Client: My target is a DUF1284 domain-containing protein from Bacillota: MDSILIKPHHFIDIIKLYGSGIDRFVPDEKMGHDFYKVANEIIENPSIDLKLTIDGDDICKPCKKYHEQCVDLLTNIQGYISKDVYNKTLDKRIIKLYNLNDEYYTAKQLCSIIQNNKEYIFEVWNEEDNEVTQKRYELFLQGAHKFLDNI

My starting design is a 90-residue minibinder: GLAKKLSTQIDQVEKEADELEAKNKKELDDWEIEFELKQLKRAIEAYKVKLAKAAAAGDSVALEALSKKRAFIAKFLDAIRVLFRSRVNN

A model of the two together, with the target as the first chain:
């Protein structure tokens, strides 16, 4: 079983969606990314090794919108016209706030680190409407409890 | 009983998810919202299968677990609604 290359914000969103009542993720055939594959591997094996990146990860690289960076546009986050730039900003904030490095973490370890300072989620997604980030926070907490208790 | 109540409630969540999917397609065509709605609808399908099985077996423990899971699924739909409203208004 190989390690997974993953952006930090993708990991948080996997745990959030797991907390949303999803036990098994399904493919996105339109975009072609591997979110479902990575998410299912993490959920099924909390001891899997993760290597963090702010660049293309195992989710992004197969996506039809990925050409060494995501070329999708944002229309409703002020100050950002590129989803790639926005996502890198999120990932850099996560790395800084949680004092992470480019070493390996197990999925269990990374989830615990984020849960121990879960309020940093509001600092990471500080450009979104507060109601949106509140829902992300609540779903992440549900997902983290579910993920860590199933171990 | 509980099985009928849960069946009615999850059918309502499904109806509301379909309505939101149509609104997103028409008003935003936002692929992130589309992706989350796809995951939600898959979770609803799986829920209905488990509910039918638990009801047929008279499995009250499974029905109680499904009551909690329905609340999670409803909360997920609400989170997608909040995201949709935010993106429509911005």
């Amino acid at each position: 079983m190989d390690s997974i290359l993953i952006k930090p914000h993708h990991f948080i969103d996997i745990i959030k969606l797991y907390g949303s009542g999803i036990d098994r993720f399904v493919p996105d055939e339109k975009m072609g990314h591997d979110f479902y594959k990575v998410a299912n591997e993490i959920i099924e094996n909390p001891s899997i090794d993760l290597k963090l990146t702010i660049d293309g990860d195992d989710i992004c690289k197969p996506c039809k919108k990925y050409h060494e960076q995501c070329v999708d546009l944002l229309t409703n986050i002020q100050g950002y016209i590129s989803k790639d730039v926005y996502n890198k900003t999120l990932d850099k904030r996560i790395i800084k706030l949680y004092n992470l490095n480019d070493e390996y973490y197990t999925a269990k370890q990374l989830c615990s680190i984020i849960q121990n300072n879960k309020e940093y989620i509001f600092e990471v997604w500080n450009e979104e409407d507060n109601e949106v980030t509140q829902k992300r926070y609540e779903l992440f907490l549900q997902g983290a409890h579910k993920f860590l208790d199933n171990i | 009983g509980l099985a009928k109540k849960l069946s009615t409630q999850i059918d309502q969540v499904e109806k509301e998810a379909d309505e939101l999917e149509a609104k997103n397609k028409k008003e935003l065509d936002d692929w992130e919202i589309e992706f989350e709605l796809k995951q939600l609808k898959r979770a609803i399908e799986a829920y209905k299968v488990k509910l039918a099985k638990a009801a047929a077996a008279g499995d009250s423990v499974a029905l109680e677990a499904l009551s909690k899971k329905r609340a999670f699924i409803a909360k997920f739909l609400d989170a997608i609604r909040v995201l949709f409203r935010s993106r429509v208004n911005n």

What does the site look like?

Consultant: Every structure and every effect on binding here is computed, not measured. The binder's second helix lies along the target stretch from Lys16 to Phe35, much of it loop. Its third helix runs from around target Gly21 to the helix carrying target Glu131, Val132 and Lys135.

Client: Binder Val82, on the third helix, rests against those last three residues. Should I expect p.Val82Met to boost binding?

Consultant: No, expect a steep decline. Methionine keeps the same neighbours, so the contacts don't explain the loss, though a longer chain may fit poorly here. The starting design remains the incumbent, the best so far, on which each step builds.

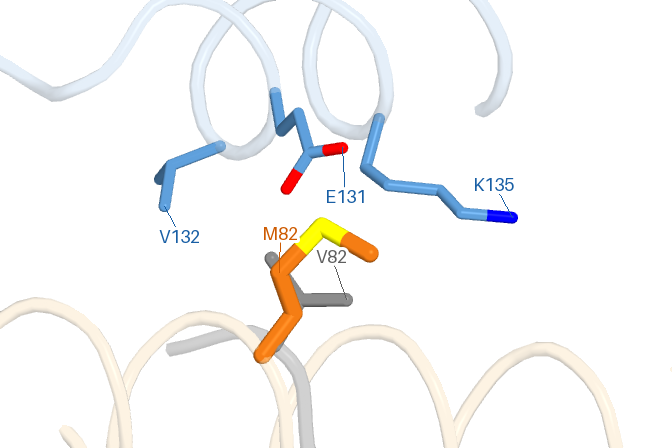
The p.Val82Met swap, with the old side chain gray, the new one orange, and target Glu131, Val132 and Lys135 blue. Throughout, dashed lines are the polar contacts of just the one model drawn; some don't hold up in repeat predictions, and the text doesn't count them.

Client: On the second helix, binder Glu34 forms a salt bridge with target Lys30. Would p.Glu34Tyr raise or lower binding relative to the incumbent?

Consultant: Neither; predicted binding is about the same. Tyrosine only grazes the lysine, which suggests the bridge contributes little. Glu34 stays.

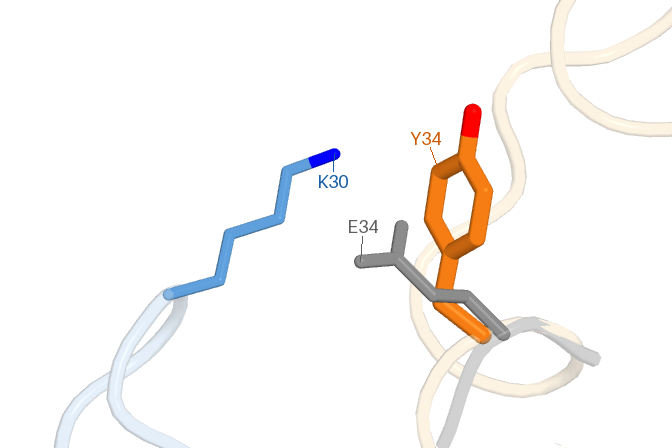
The p.Glu34Tyr swap beside target Lys30.

Client: On the third helix, binder Phe76 nestles against target Leu17, Ser20 and Ile22, while binder Asp78 pairs with target Lys135. What verdict would you give p.Phe76His with p.Asp78Tyr?

Consultant: Unfavourable; modelled binding goes down, so neither is kept. Histidine hydrogen-bonds to target Ser20 and still touches Ile22, but loses Leu17. Tyrosine lies against target Lys135 without a salt bridge, and binder Val82 loses touch with that lysine. Lost hydrophobic contact, lost charge pairing or both could be responsible.

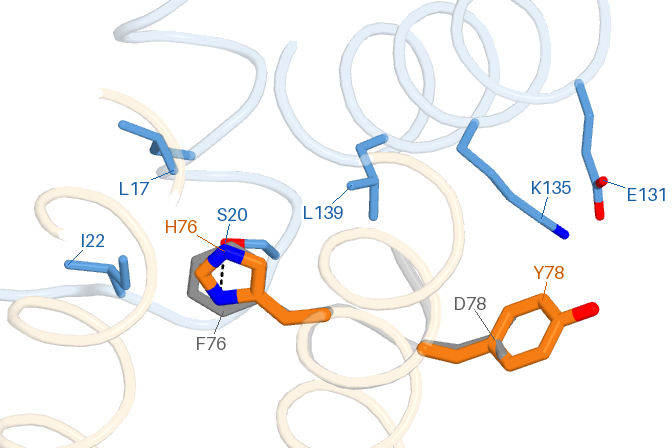
The p.Phe76His and p.Asp78Tyr swaps among target Leu17, Ser20, Ile22, Glu131, Lys135 and Leu139.

Client: Binder Glu36 bridges to target Lys16 and touches Leu17, and binder Ala79 sits against target Lys135. What would you expect p.Glu36Trp with p.Ala79Glu to do to binding?

Consultant: Probably weaken it severely. The prediction finds no reliable placement for this binder, and the incumbent stands. Trading a salt bridge for a bulky ring could hurt, as could crowding the alanine's spot, but this step cannot separate them.

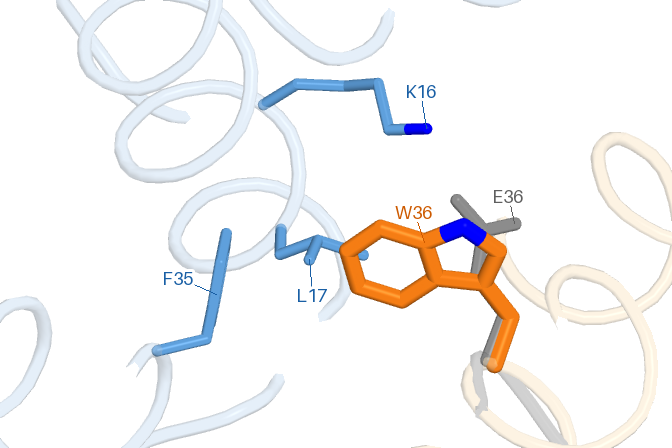
The p.Glu36Trp swap overlaid on the earlier design's pose, with target Lys16, Leu17 and Phe35.

Client: Binder Gln39, on the second helix, touches target Ile22 and Phe25 and hydrogen-bonds to the backbone of target Val26. Is binding better after p.Gln39Leu, or not?

Consultant: It's predicted to be far worse, with no trustworthy bound arrangement, so Gln39 stays. Leucine is similar in size, but its side chain cannot hydrogen-bond, which may leave the target loop without an anchor.

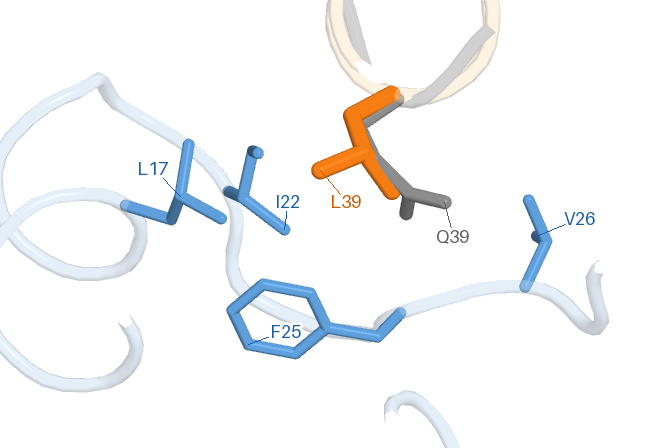
The p.Gln39Leu swap on the earlier pose, with target Leu17, Ile22, Phe25 and Val26.

Client: Binder Trp31, on the same helix, contacts target Met31 and Lys83 and hydrogen-bonds to target Asp72. Should I prioritize p.Trp31Tyr when choosing binders to make?

Consultant: Yes; predicted binding rises, and this becomes the incumbent. Tyrosine still touches target Met31, and now lies against target Asp28 and hydrogen-bonds to both Asp28 and His33. A smaller, more polar side chain may suit this largely polar loop.

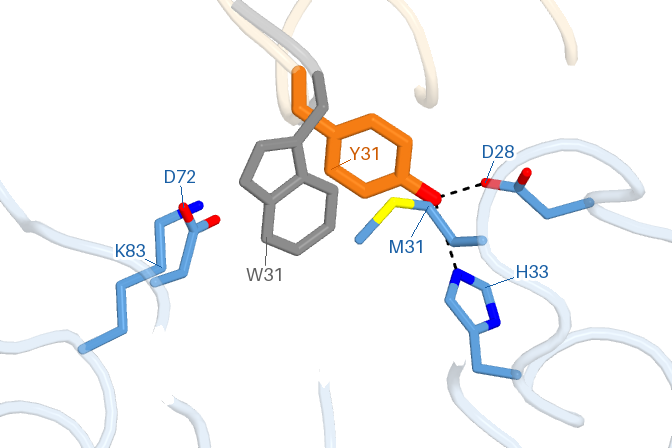
The p.Trp31Tyr swap among target Asp28, Met31, His33, Asp72 and Lys83.

Client: Binder Val82 meets target Glu131, Val132 and Lys135, and binder Arg87 touches target Asn76. Should I expect a boost from p.Val82Glu with p.Arg87Lys?

Consultant: No, expect a large decline. No dependable complex emerges, and both swaps are dropped. Lysine preserves the positive charge, while glutamate would bring a negative one beside target Glu131. That makes glutamate my suspect, though neither swap is isolated.

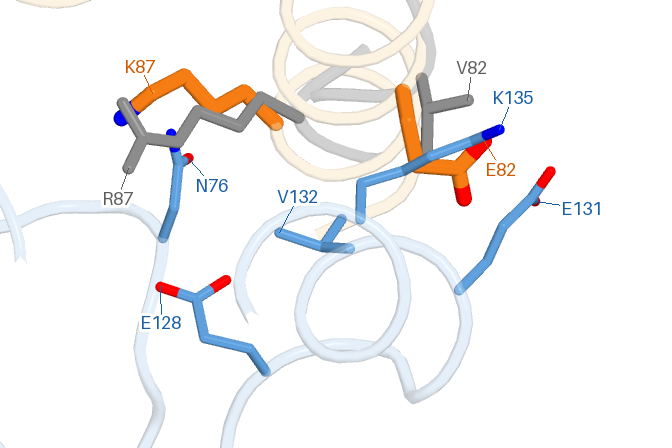
The p.Val82Glu and p.Arg87Lys swaps on the earlier pose, with target Asn76, Glu128, Glu131, Val132 and Lys135.

Client: Binder Tyr31 bonds to target Asp28 and His33, and binder Val82 leans on the target helix around Val132. Would p.Tyr31Asp with p.Val82Glu raise or lower binding?

Consultant: Lower it greatly, by prediction, so the incumbent holds. The binder cannot be placed with confidence. Each swap puts an acid near a target acid, so repulsion is plausible, but this step alone can't apportion blame.

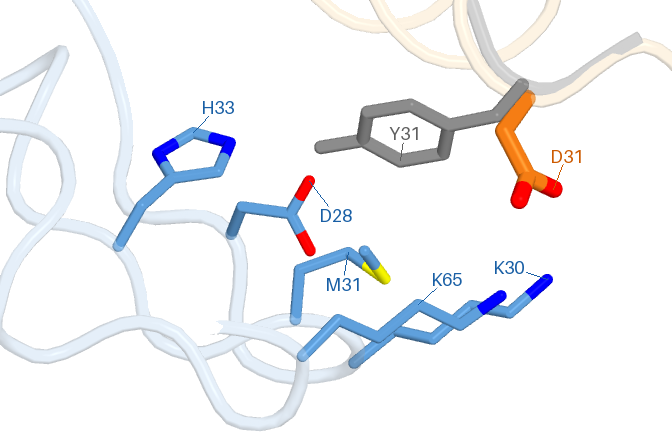
The p.Tyr31Asp swap on the earlier pose, with target Asp28, Lys30, Met31, His33 and Lys65.

Client: Binder Phe35 lies against the target's His33 and Phe35, and binder Phe76 against the target's Leu17, Ser20 and Ile22. What is your verdict on p.Phe35Ile with p.Phe76Trp?

Consultant: Unfavourable; computed binding falls sharply, without a credible docked structure. Isoleucine gives up aromatic contact and tryptophan may be too large; either could account for it. Both phenylalanines stay.

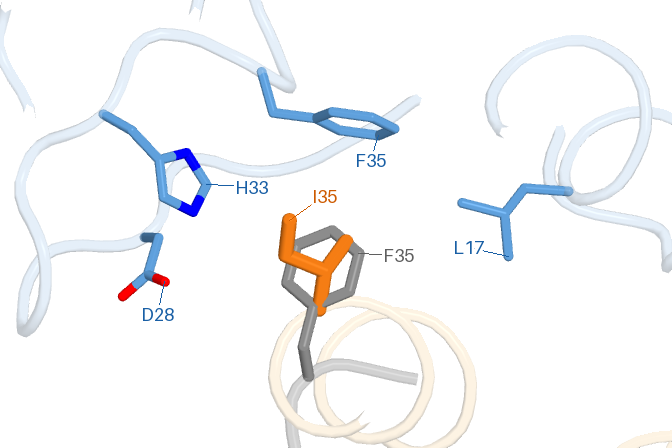
The p.Phe35Ile swap near target Leu17, Asp28, His33 and Phe35.

Client: Binder Ile73, on the third helix, only brushes target Ser20. What would you expect p.Ile73Leu to do to binding, if anything?

Consultant: Probably strengthen it, according to the prediction, so it joins Tyr31 in the incumbent. Leucine settles against target Gly21, and binder Phe72 regains a contact it had there at the start. Glycine leaves the backbone exposed, and leucine's different branching may cover it more snugly.

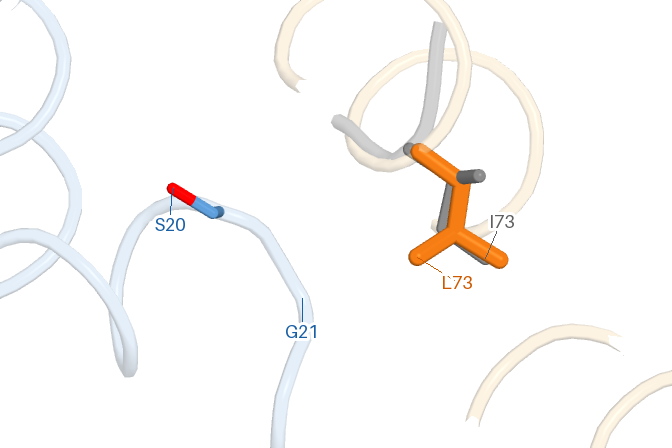
The p.Ile73Leu swap beside target Ser20 and Gly21.

Client: Binder Lys69 touches target Gly21 and bridges to Asp23, while binder Leu83 contacts target Val132. Is binding better after p.Lys69Glu with p.Leu83Arg?

Consultant: No, it's modelled as much worse, with no convincing bound position, and neither is carried forward. Glutamate would face an aspartate, and arginine would put charge against a hydrophobic valine. Either mismatch might suffice.

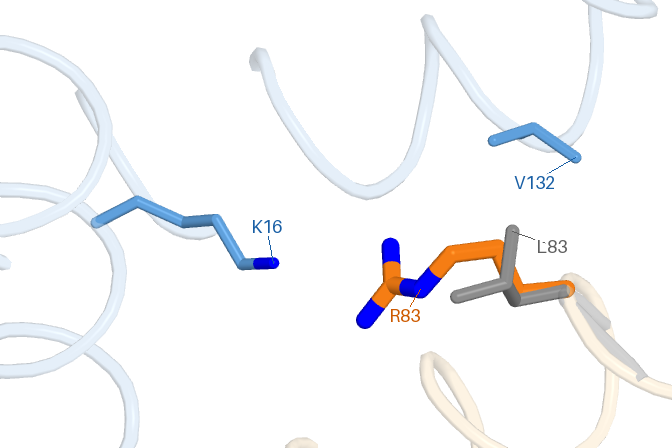
The p.Leu83Arg swap on the earlier pose, with target Lys16 and Val132.

Client: In the incumbent, binder Arg87, late in the third helix, touches target Asn76 and also forms a salt bridge with target Glu128. Should I prioritize p.Arg87Asp?

Consultant: No, deprioritize it; expected binding falls a long way, and the complex's geometry is uncertain. Aspartate is much shorter and would presumably turn attraction to that glutamate into repulsion. Arg87 stays.

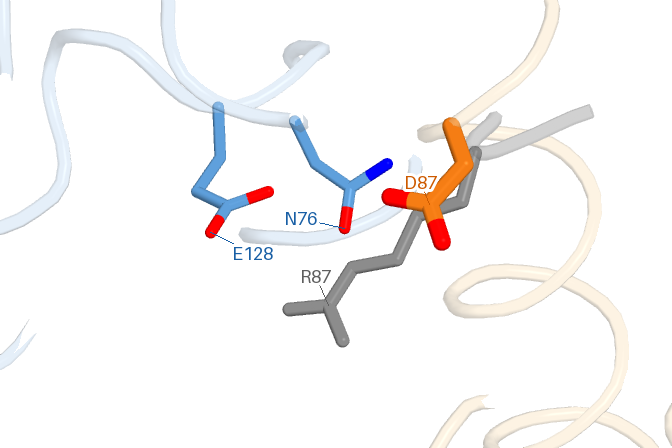
The p.Arg87Asp swap on the earlier pose, with target Asn76 and Glu128.

Client: Binder Gln39 currently touches target Ile22 and bonds to the backbone of target Val26. Should I expect p.Gln39Phe to boost binding?

Consultant: No, expect a heavy loss, so the incumbent is unchanged. No reliable structure results. The ring cannot supply that hydrogen bond, and extra hydrophobic surface apparently doesn't compensate.

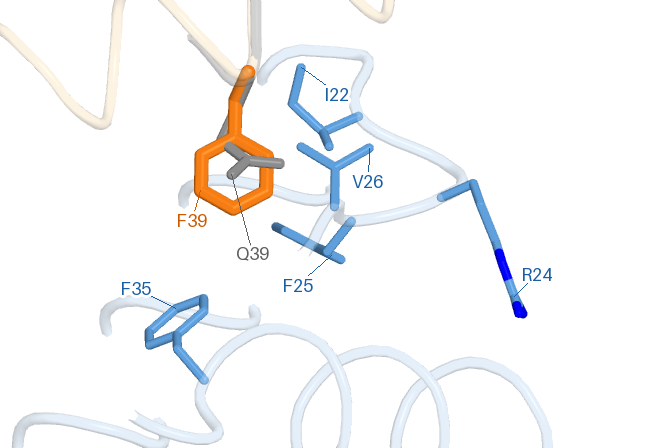
The p.Gln39Phe swap on the earlier pose, with target Ile22, Arg24, Phe25, Val26 and Phe35.

Client: Binder Tyr31 still bonds to target Asp28 and His33 and touches target Met31. Would p.Tyr31Asp alone raise or lower binding?

Consultant: Neither; computed binding is roughly level, and Tyr31 stays. Aspartate forms a salt bridge with target Lys30, though it sits near the like-charged target Asp72, and binder Phe35 gains contact with target Asp28. The gains may offset the losses. This also points to p.Val82Glu as the likelier culprit when those two swaps come together.

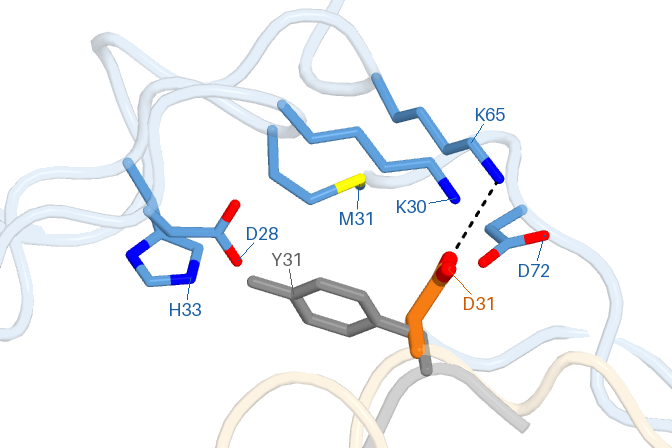
The p.Tyr31Asp swap among target Asp28, Lys30, Met31, His33, Lys65 and Asp72.

Client: With binder Gln39 against target Ile22 and bonded to target Val26, what verdict would you give p.Gln39Met?

Consultant: Unfavourable; predicted binding drops steeply, and the swap is set aside. The binder has no well-defined position. Methionine roughly matches glutamine's length and flexibility, which strengthens the inference that the amide's hydrogen bond is what matters.

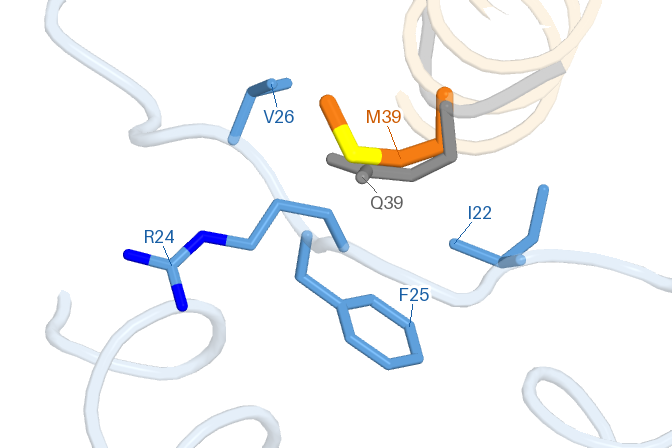
The p.Gln39Met swap on the earlier pose, with target Ile22, Arg24, Phe25 and Val26.

Client: Binder Arg42, on the second helix, rests on target Val26, and binder Phe72, on the third, on target Gly21. What would you expect from p.Arg42Ala with p.Phe72Ile?

Consultant: Stronger binding is predicted, and both enter the incumbent. Alanine still touches target Val26, isoleucine meets target Ser20, and binder Lys69 gains a hydrogen bond to the backbone of target Gly21. Smaller side chains may let the helices seat better against the loop, but neither swap can be credited alone.

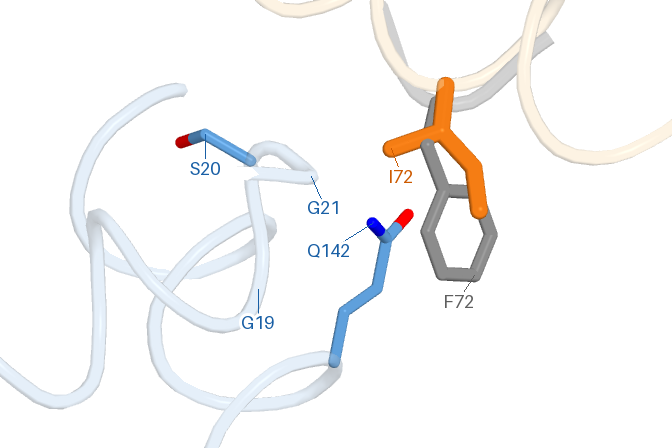
The p.Phe72Ile swap near target Gly19, Ser20, Gly21 and Gln142.

Client: Binder Gln39 now touches target Ile22 and Phe25 and keeps its backbone bond, while binder Phe76 covers target Leu17, Ser20 and Ile22. Is binding better after p.Gln39Val with p.Phe76Met, or not?

Consultant: It's far worse in the prediction, with no dependable complex, so neither is kept. Valine lacks the amide, like the other replacements for Gln39, although losing the phenylalanine ring may contribute too.

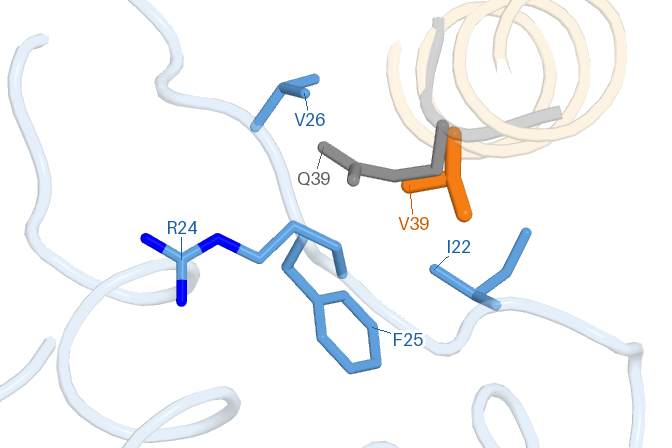
The p.Gln39Val swap on the earlier pose, with target Ile22, Arg24, Phe25 and Val26.

Client: Which design comes out best overall?

Consultant: The one carrying p.Trp31Tyr, p.Arg42Ala, p.Phe72Ile and p.Ile73Leu. It is predicted to bind far better than the start, with a confidently modelled interface. Its sequence is: GLAKKLSTQIDQVEKEADELEAKNKKELDDYEIEFELKQLKAAIEAYKVKLAKAAAAGDSVALEALSKKRAILAKFLDAIRVLFRSRVNN

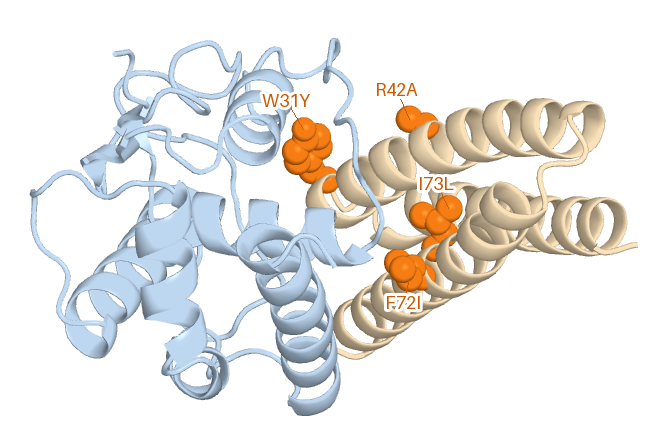
The whole final complex, with the target pale blue, the binder pale orange, and side chains that differ from the start as orange spheres.

Client: So what does this target want from a binder?

Consultant: The predictions most clearly favour glutamine at binder position 39, hydrogen-bonded to the backbone of target Val26. They also favour compact valine at 82 against the target helix, and arginine over aspartate at 87, near target Glu128.

Along target Ser20 to Val26, they favour leucine at binder position 73 and, as a pair, alanine at 42 and isoleucine at 72. Binder position 31 does better with tyrosine than tryptophan and also accepts aspartate, while the salt bridge from binder Glu34 looks dispensable.

On the weaker evidence of paired swaps, they favour keeping binder Phe35, Phe76, Ala79 and Leu83 for nonpolar contact, and binder Glu36, Lys69 and Asp78 opposite target Lys16, Asp23 and Lys135, respectively. Above all, they argue against a hydrophobic replacement at binder position 39, charge reversal at 87, and methionine or, probably, glutamate at 82.